User: The target is a pilus assembly protein from Moraxellaceae.

Target sequence: MQPPRPGGIINFPIREISNLQSCYMPFVLGGGLFIPSNRPVVLGDDVFVVTSLPESSERIPLTGKVIWISHRASGTRPAGFAIQLLGEEGIKFKNAAEKLLVGKLSSANPTFTL

Starting nanobody, numbered sequentially: QVKLEESGGGLVQAGGSLRLSCAASERLDSSYARAWFRQAPGAEREFVAVILLSDDETYYADSVKGRFTISRDNAKVTVYLQMNNLKREDTAVYFCAVIRNEKYRSRGERSFYWGQGTQVTVSS

In silico complex, binder last:
């Protein structure tokens, strides 16, 4: 029998552009976000995230669906899970994130995904 | 398992107001959040508003900020959505939801529990 599974409401402020670059996933349809976490999650679960973007104190509500799980830290990459962003709030977040990351999404800098 | 019942939907003229209610089948402690989502025909279900039961902090979709207010009645396990200055774009089925804080989630329980929905139609 496994212990109760964490999930539900996630508070995930993104304070620096380098942190956004590490966790934002432009190749996911609608945008994706990797959340470092030791919490067990299940693929396909809905999650609700309150986040913020660098250089803004605005709290942004997002709905997402778990699409990938990294159970174990590997090198400098933490354990966690990725969500596909959903709905109009997801699209607005994607657009704002990509504006902040202009010129950085294809760089050689490592990200937390895969 | 929590059951949710929405009420208060209907037909209203643009510029008008409507108040939705959502009763939960059991009392919900501070480990939960209560939320409203909506789904227009042919569209994805989208977030509208949420209230965190831990501290009553609220968040709104940009499209409804300043017009909609989420609130709750602790004594009756009910959450409300006051909708003012309604627009045709607000026409949708409105769903209430309960979102579990995982600290208290039991094995096999889902993160979201959904109501059946109530129709809101905004006419010109």
């Amino acid at each position: 029998m496994q212990p109760p599974r964490p999930g539900g409401i996630i508070n995930f402020p993104i304070r620096e552009i380098s942190n956004l670059q590490s966790c934002y996933m432009p190749f996911v349809l609608g945008g994706g976000l990797f959340i470092p976490s030791n919490r067990p999650v299940v693929l396909g679960d809905d999650v609700f995230v309150v986040t913020s973007l660098p250089e803004s104190s605005e709290r942004i509500p997002l709905t997402g669906k778990v699409i990938w799980i990294s159970h174990r830290a590997s090198g400098t990459r933490p354990a966690g899970f990725a969500i596909q962003l959903l709905g109009e709030e997801g699209i607005k977040f994607k657009n704002a994130a990509e504006k902040l990351l202009v010129g950085k999404l294809s760089s050689a800098n490592p990200t937390f995904t895969l | 398992q929590v059951k949710l019942e929405e009420s208060g939907g209907g037909l209203v003229q643009a510029g008008g107001s409507l108040r939705l209610s959502c009763a939960a089948s059991e009392r919900l402690d501070s480990s939960y959040a209560r939320a409203w989502f909506r789904q227009a025909p042919g569209a994805e279900r989208e977030f509208v508003a949420v209230i965190l039961l831990s501290d009553d902090e609220t968040y709104y979709a940009d499209s409804v900020k300043g017009r909609f207010t989420i609130s709750r009645d602790n004594a009756k396990v009910t959450v409300y959505l006051q909708m003012n200055n309604l627009k045709r774009e607000d026409t949708a089925v409105y769903f209430c939801a309960v979102i579990r804080n995982e600290k208290y989630r039991s094995r096999g329980e889902r993160s979201f529990y959904w109501g059946q929905g109530t129709q809101v139609t905004v006419s010109s």

Model: All structures and binding effects here are computational predictions, with no experimental measurements behind them.

User: The first trial is Ile99Val in the nanobody's CDR3, where the isoleucine packs against target Ile9 and Phe48. What happens?

Model: The variant is predicted to bind worse, and no reliable pose emerges. Valine is one carbon shorter, so it may fail to bridge those two hydrophobic side chains. The starting design remains the template, the best design so far, on which each trial builds.

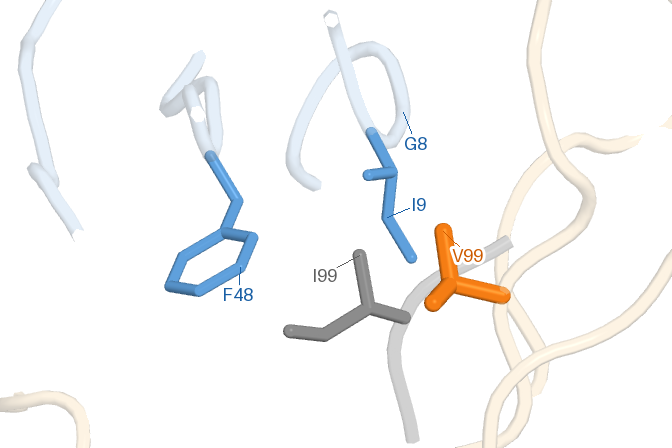
Ile99Val near target Gly8, Ile9 and Phe48, with the old side chain in gray, the new one in orange and target residues in blue. The close-ups each come from a single predicted structure, whose polar contacts are dashed; the text counts only contacts that most of the models share.

User: Next come Ala33Ser in CDR1 and Ile99Phe, Ser106Leu and Phe112Trp in CDR3. Ala33 touches target Ile9, Ile99 touches Ile9 and Phe48, and Phe112 lies against Asp46, Val47 and Phe48. Ser106 has no lasting contact.

Model: Together they are predicted to impair binding severely, so none is kept. The complex cannot be placed with confidence. Two larger rings might crowd target Phe48, but no single mutation can be blamed.

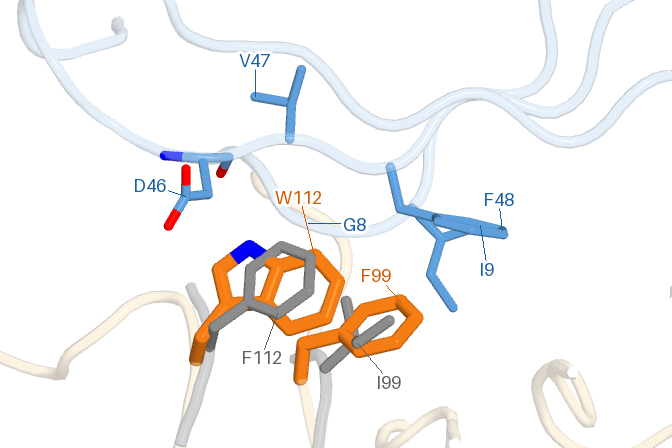
Phe112Trp and Ile99Phe overlaid on the earlier pose, with target Ile9, Asp46, Val47 and Phe48.

User: What about Arg105Tyr? This CDR3 arginine only grazes target Asp45.

Model: It is predicted to be advantageous and enters the template. Tyr105 makes no persistent target contact, but the pose shifts and the nanobody's Arg110 comes to rest on Asp45. Any benefit is probably indirect, perhaps through the way the loop settles.

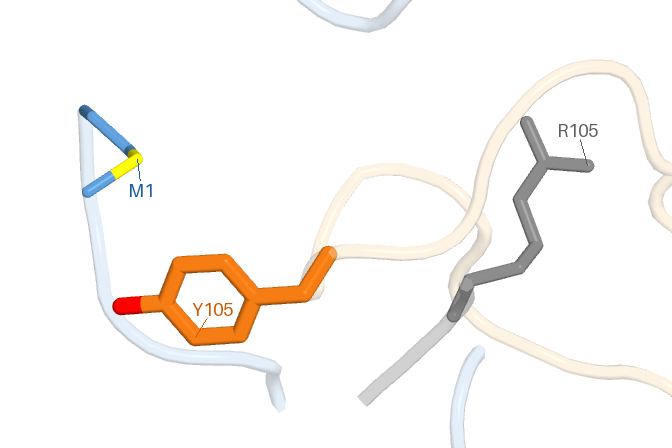
Arg105Tyr with target Met1, the old binder overlaid on the new pose.

User: And Glu102Pro, also in CDR3? In this template the glutamate just brushes target Arg39.

Model: The proline variant is predicted to bind better and becomes the template. The pose moves again, with Pro102 packing on target Ile10 and Val41. The nanobody's Asn101 gains contact with Ile10 and a hydrogen bond to the Ile9 backbone, while its Ala33 meets Gly8 and its Ile99 leaves Ile9. Proline restricts the backbone and offers a nonpolar ring, which may suit this spot better than a flexible, little-used charge.

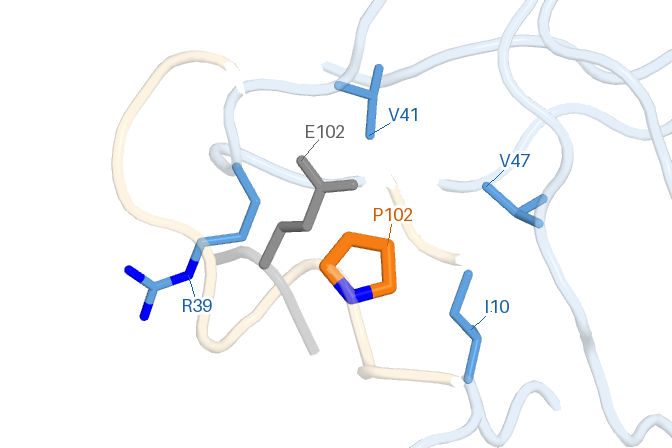
Glu102Pro with target Ile10, Arg39, Val41 and Val47, the old binder overlaid on the new pose.

User: In CDR2, Leu52 rests on target Ile9. How does Leu52Tyr fare?

Model: It is predicted to be tolerated, with no clear gain, so leucine stays. Tyr52 keeps the Ile9 contact and adds packing and a hydrogen bond with target Arg5. Meanwhile, the nanobody's Asn101 loses its packing on Gly8 and its bond to the Ile9 backbone. The gains and losses may simply cancel.

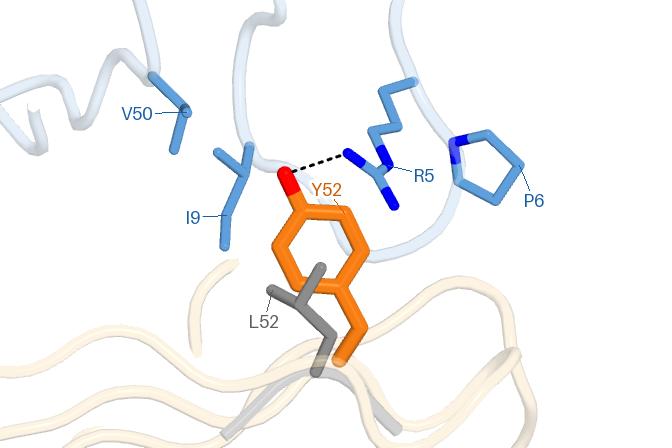
Leu52Tyr beside target Arg5, Pro6, Ile9 and Val50.

User: Tyr59, also in CDR2, lies against target Val50, Arg59 and Pro61. What does Tyr59His do?

Model: Predicted binding is about the same, and the template is unchanged. Histidine holds on to target Arg59 and Pro61 but loses Val50. In a shifted pose, the nanobody's Phe112 gains target Thr63, while its Asn101 loosens from Gly8 and Ile9. A smaller ring appears to cover enough of this patch.

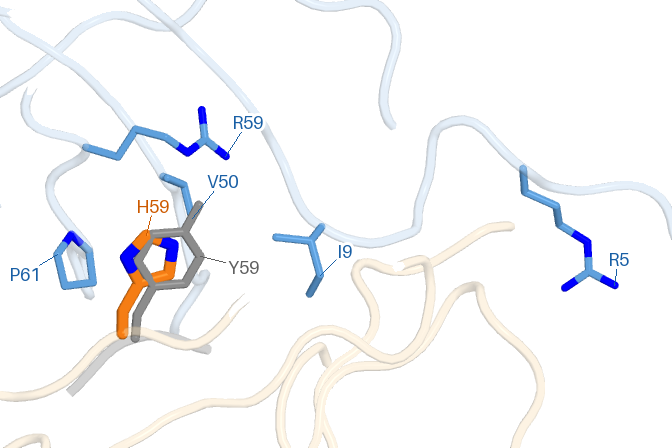
Tyr59His with target Arg5, Ile9, Val50, Arg59 and Pro61.

User: The nanobody's own Val50, in CDR2, touches target Phe48. What comes of Val50Trp?

Model: This mutation is predicted to be highly damaging and is dropped. Trp50 contacts target Ile9 as well as Phe48, but the nanobody sits in a different pose. The bulky indole probably cannot fit where valine does, so its extra contact comes at the expense of the original arrangement.

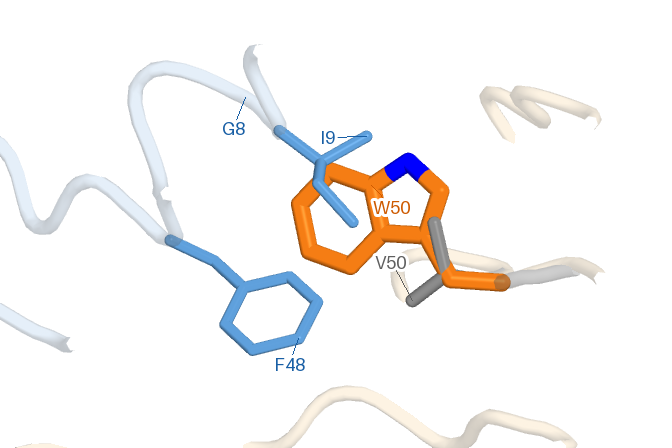
Val50Trp with target Gly8, Ile9 and Phe48, the old binder overlaid on the new pose.

User: The next trial is Asn101Leu in CDR3. The asparagine packs on target Gly8, Ile9 and Ile10, pairs backbone to backbone with Gly8, and hydrogen-bonds to the Ile9 backbone.

Model: With leucine, the nanobody is predicted to bind much worse, and no dependable pose is found. Asparagine stays. A branched, purely nonpolar side chain may sit poorly against the exposed backbone of this target loop.

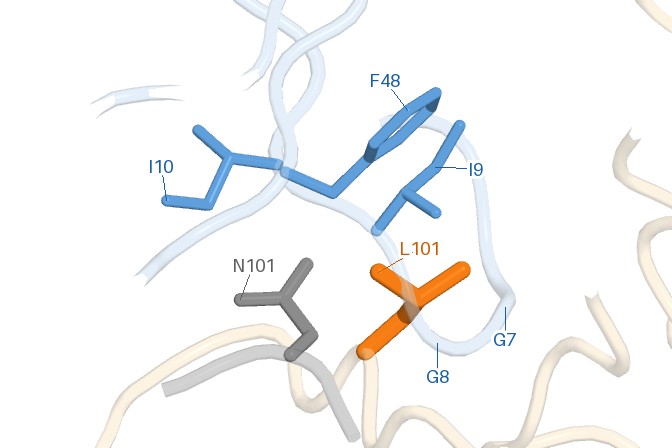
Asn101Leu overlaid on the earlier pose, with target Gly7, Gly8, Ile9, Ile10 and Phe48.

User: Now take Ser54Asp, Glu57Lys and Tyr59Ser in CDR2, with Ser111Thr in CDR3. Ser54 skims target Pro6 and Gly7, Glu57 forms a salt bridge with target Arg59, and Tyr59 covers target Val50, Arg59 and Pro61. Ser111 touches Val47 and bonds to Asp45 through its own backbone.

Model: The combination is predicted to impair binding greatly, leaves the pose unresolved and is discarded. Lysine would put a positive charge beside target Arg59, and serine would remove the ring packed there. Both are plausible causes, though neither is tested alone.

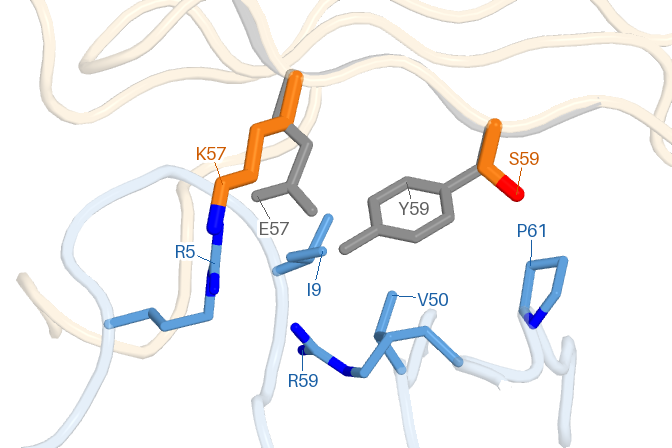
Tyr59Ser and Glu57Lys overlaid on the earlier pose, near target Val50, Arg59 and Pro61.

User: What about Phe112Ile, at the CDR3 position lying against target Asp46, Val47 and Phe48?

Model: The swap is predicted to be roughly neutral, and phenylalanine is retained. Ile112 keeps Asp46 and Val47 but no longer reaches Phe48. The nanobody's framework Phe37 picks up target Thr63, while its Lys103 loses a backbone hydrogen bond to Arg39. An aromatic ring seems dispensable here if enough hydrophobic bulk remains.

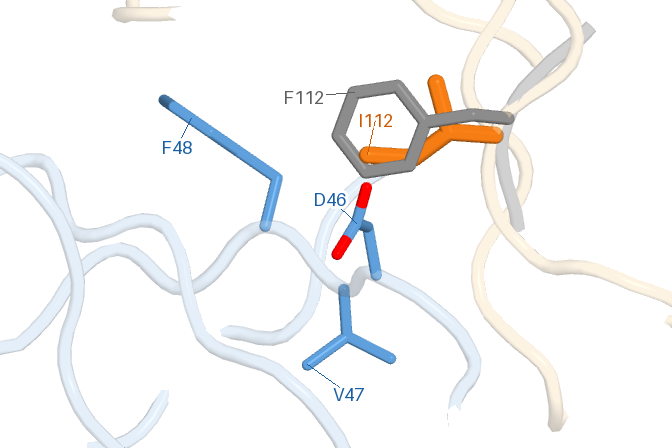
Phe112Ile against target Asp46, Val47 and Phe48.

User: Ala33 in CDR1 now sits against target Gly8. How does Ala33Arg do?

Model: It is predicted to be severely damaging, with no trustworthy pose, and is not carried forward. Alanine lies close to the target's backbone, where there is probably little room for a long, positively charged side chain.

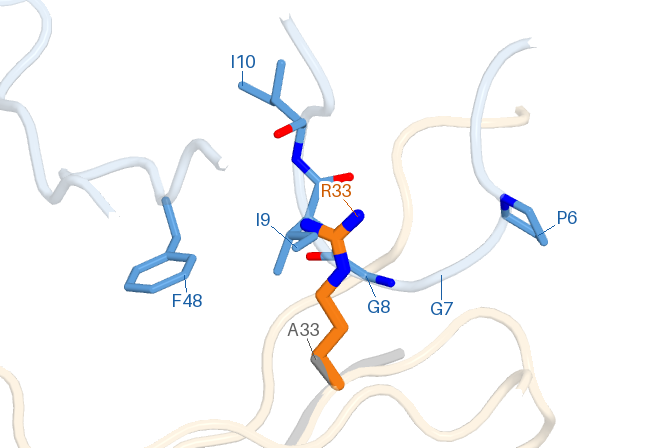
Ala33Arg overlaid on the earlier pose, with target Pro6 through Ile10 and Phe48.

User: And Asn101Ser? The CDR3 asparagine still has its hydrogen bonds and packing along target Gly8, Ile9 and Ile10.

Model: Serine is predicted to improve binding and joins the template. Yet it only brushes target Gly7, Gly8 and Arg39. The nanobody's Pro102 loses Ile10 and Val41, and its Ala33 moves from Gly8 to Ile9. These contacts do not explain the gain. Given the leucine result, a small polar residue may simply be easier to accommodate.

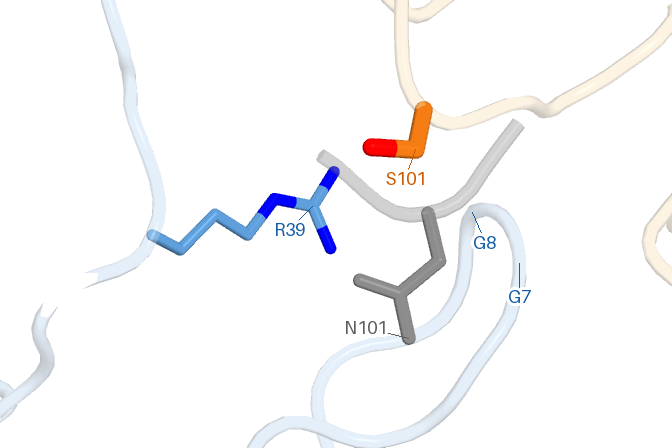
Asn101Ser with target Gly7, Gly8 and Arg39, the old binder overlaid on the new pose.

User: Consider Ser31His in CDR1, Glu57Ser in CDR2, and Ser101Thr and Arg110Gly in CDR3. Ser31 shares a backbone hydrogen bond with target Gly8, and Glu57 pairs with Arg59. Ser101 lightly touches Gly7, Gly8 and Arg39, while Arg110 packs on Val42 and Asp45.

Model: This variant is predicted to bind far worse and has no well-defined pose, so the template stands. It gives up a salt bridge and the arginine's packing while adding bulk beside the target's glycines. Any of these could contribute.

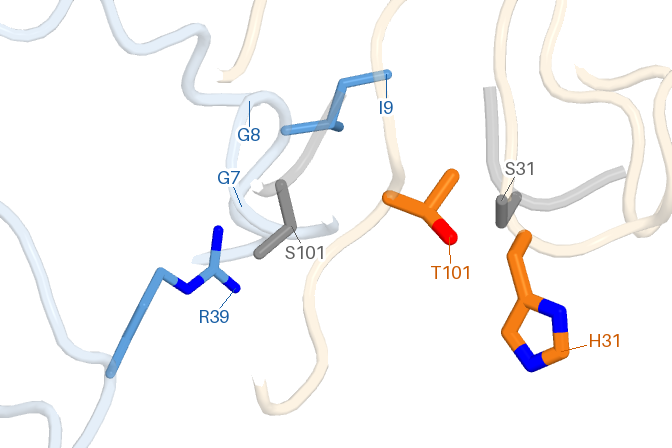
Ser31His and Ser101Thr near target Gly7, Gly8, Ile9 and Arg39.

User: Next are Ala33Asp in CDR1, Leu52Ile in CDR2, and Lys103Ser and Tyr104Pro in CDR3. Ala33 and Leu52 both touch target Ile9, while Lys103 and Tyr104 have no lasting contact.

Model: The set is predicted to be advantageous, and all four enter the template. Asp33 hydrogen-bonds to the backbone of target Gly8 and Ile9, and both it and Ile52 pack on Ile9. Pro104 rests on target Pro40, while Ser103 grazes Arg5 and Pro40. Elsewhere, the nanobody's Ser31 gains Arg5 and its Phe37 gains Thr63, although its Arg100 nears the like-charged Arg5. A short carboxylate suits exposed backbone amides, and proline may steady CDR3, but the credit cannot be divided among the mutations.

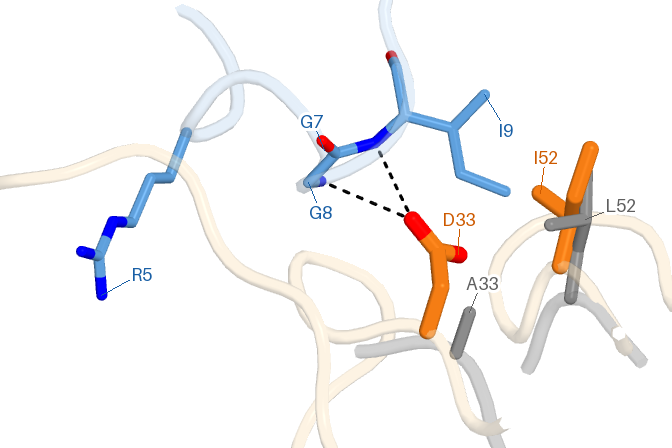
Ala33Asp and Leu52Ile beside target Arg5, Gly7, Gly8 and Ile9.

User: What about Glu57Gln and Tyr59Gln in CDR2, with Arg100Gln and Ser101Asp in CDR3? Glu57 has its salt bridge to target Arg59, and Tyr59 hydrogen-bonds to that arginine and packs on it, Val50 and Pro61. Arg100 lies near target Arg5, while Ser101 touches Pro6 and makes a backbone hydrogen bond to Arg5.

Model: These mutations are predicted to be very damaging, yield no credible pose and are dropped. Any relief of repulsion near target Arg5 may be outweighed by losing both the charge and the ring at Arg59. Aspartate at nanobody position 101 could also be at fault.

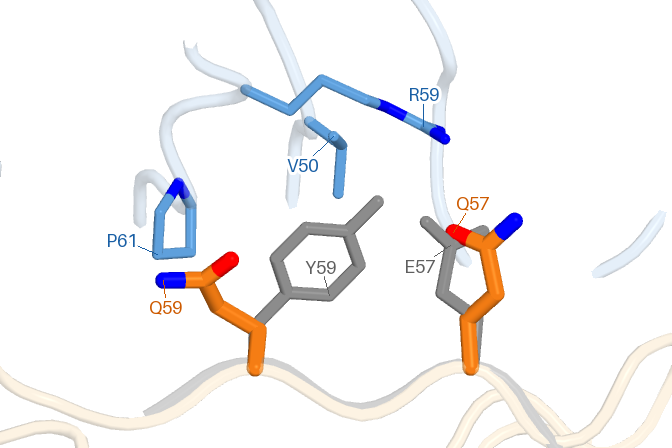
Tyr59Gln and Glu57Gln overlaid on the earlier pose, with target Val50, Arg59 and Pro61.

User: Phe112 in CDR3 still lies against target Asp46, Val47 and Phe48. What happens with Phe112Val?

Model: Valine is predicted to impair binding, so phenylalanine stays. Val112 reaches only Asp46. The nanobody's Ile99 regains target Ile9, but its Ser31 and Ser101 lose their contacts with Arg5. Isoleucine, tolerated on an earlier template, still reached Val47, which suggests that valine is too small to cover this strand.

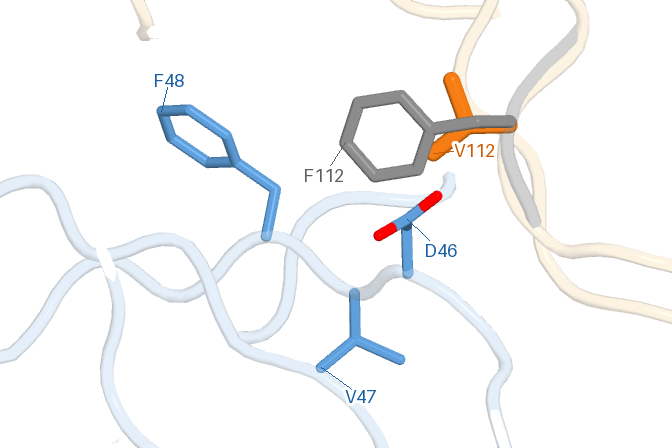
Phe112Val against target Asp46, Val47 and Phe48.

User: And Ile52Met, where the CDR2 isoleucine packs on target Ile9?

Model: Methionine is predicted to be tolerated, with little change, and is not adopted. It keeps the Ile9 contact, and the nanobody's Val50 now touches Ile9 too. As with tyrosine earlier, the position seems to accept different shapes that supply a nonpolar surface.

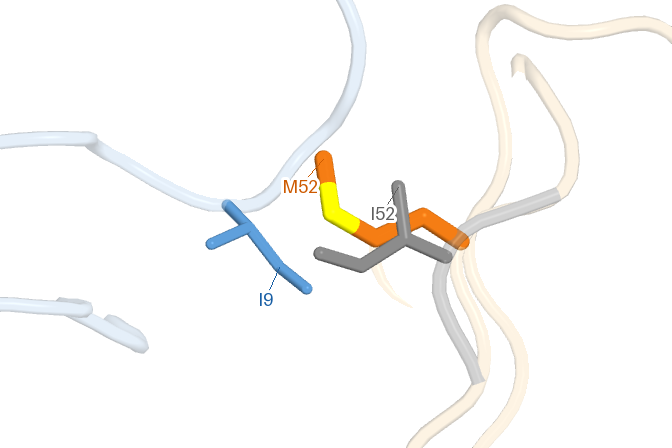
Ile52Met beside target Ile9.

User: Which design is best overall?

Model: It is the template carrying Ala33Asp, Leu52Ile, Asn101Ser, Glu102Pro, Lys103Ser, Tyr104Pro and Arg105Tyr. It is predicted to bind far better than the starting nanobody, and its interface is modelled with confidence.

Final sequence: QVKLEESGGGLVQAGGSLRLSCAASERLDSSYDRAWFRQAPGAEREFVAVIILSDDETYYADSVKGRFTISRDNAKVTVYLQMNNLKREDTAVYFCAVIRSPSPYSRGERSFYWGQGTQVTVSS

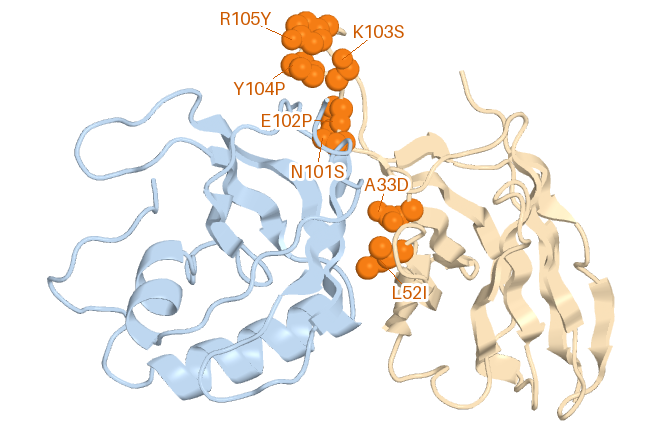
The whole final complex, with the target in pale blue, the nanobody in pale orange and side chains that differ from the start as orange spheres.

User: What does this target want from a binder?

Model: The predictions favor well-fitted hydrophobic side chains around target Phe48 and Ile9. The nanobody's Phe47, Val50, Ile99 and Phe112 surround Phe48, and its Ile52 covers Ile9. Size matters at positions 50, 99 and 112, while position 52 is more forgiving.

Along the target's Arg5 to Ile9 loop, they favor short polar residues able to bond with or sit beside the backbone, such as Asp33 and Ser101. In CDR3, Pro102 and Pro104 pack on the target loop holding Arg39 and Pro40, though only Pro102 is tested alone.

Around this core, the favored design complements the target's charges: Glu57 pairs with Arg59, Asp62 with Lys92 and Arg110 with Asp45. A ring at nanobody position 59, tyrosine or histidine, covers target Arg59 and Pro61. The evidence for keeping Glu57 and Arg110 comes from combined mutations, and Asp62 is never varied.

The predictions argue against arginine at nanobody position 33, tryptophan at 50, leucine at 101, and shrinking position 99 or 112 to valine.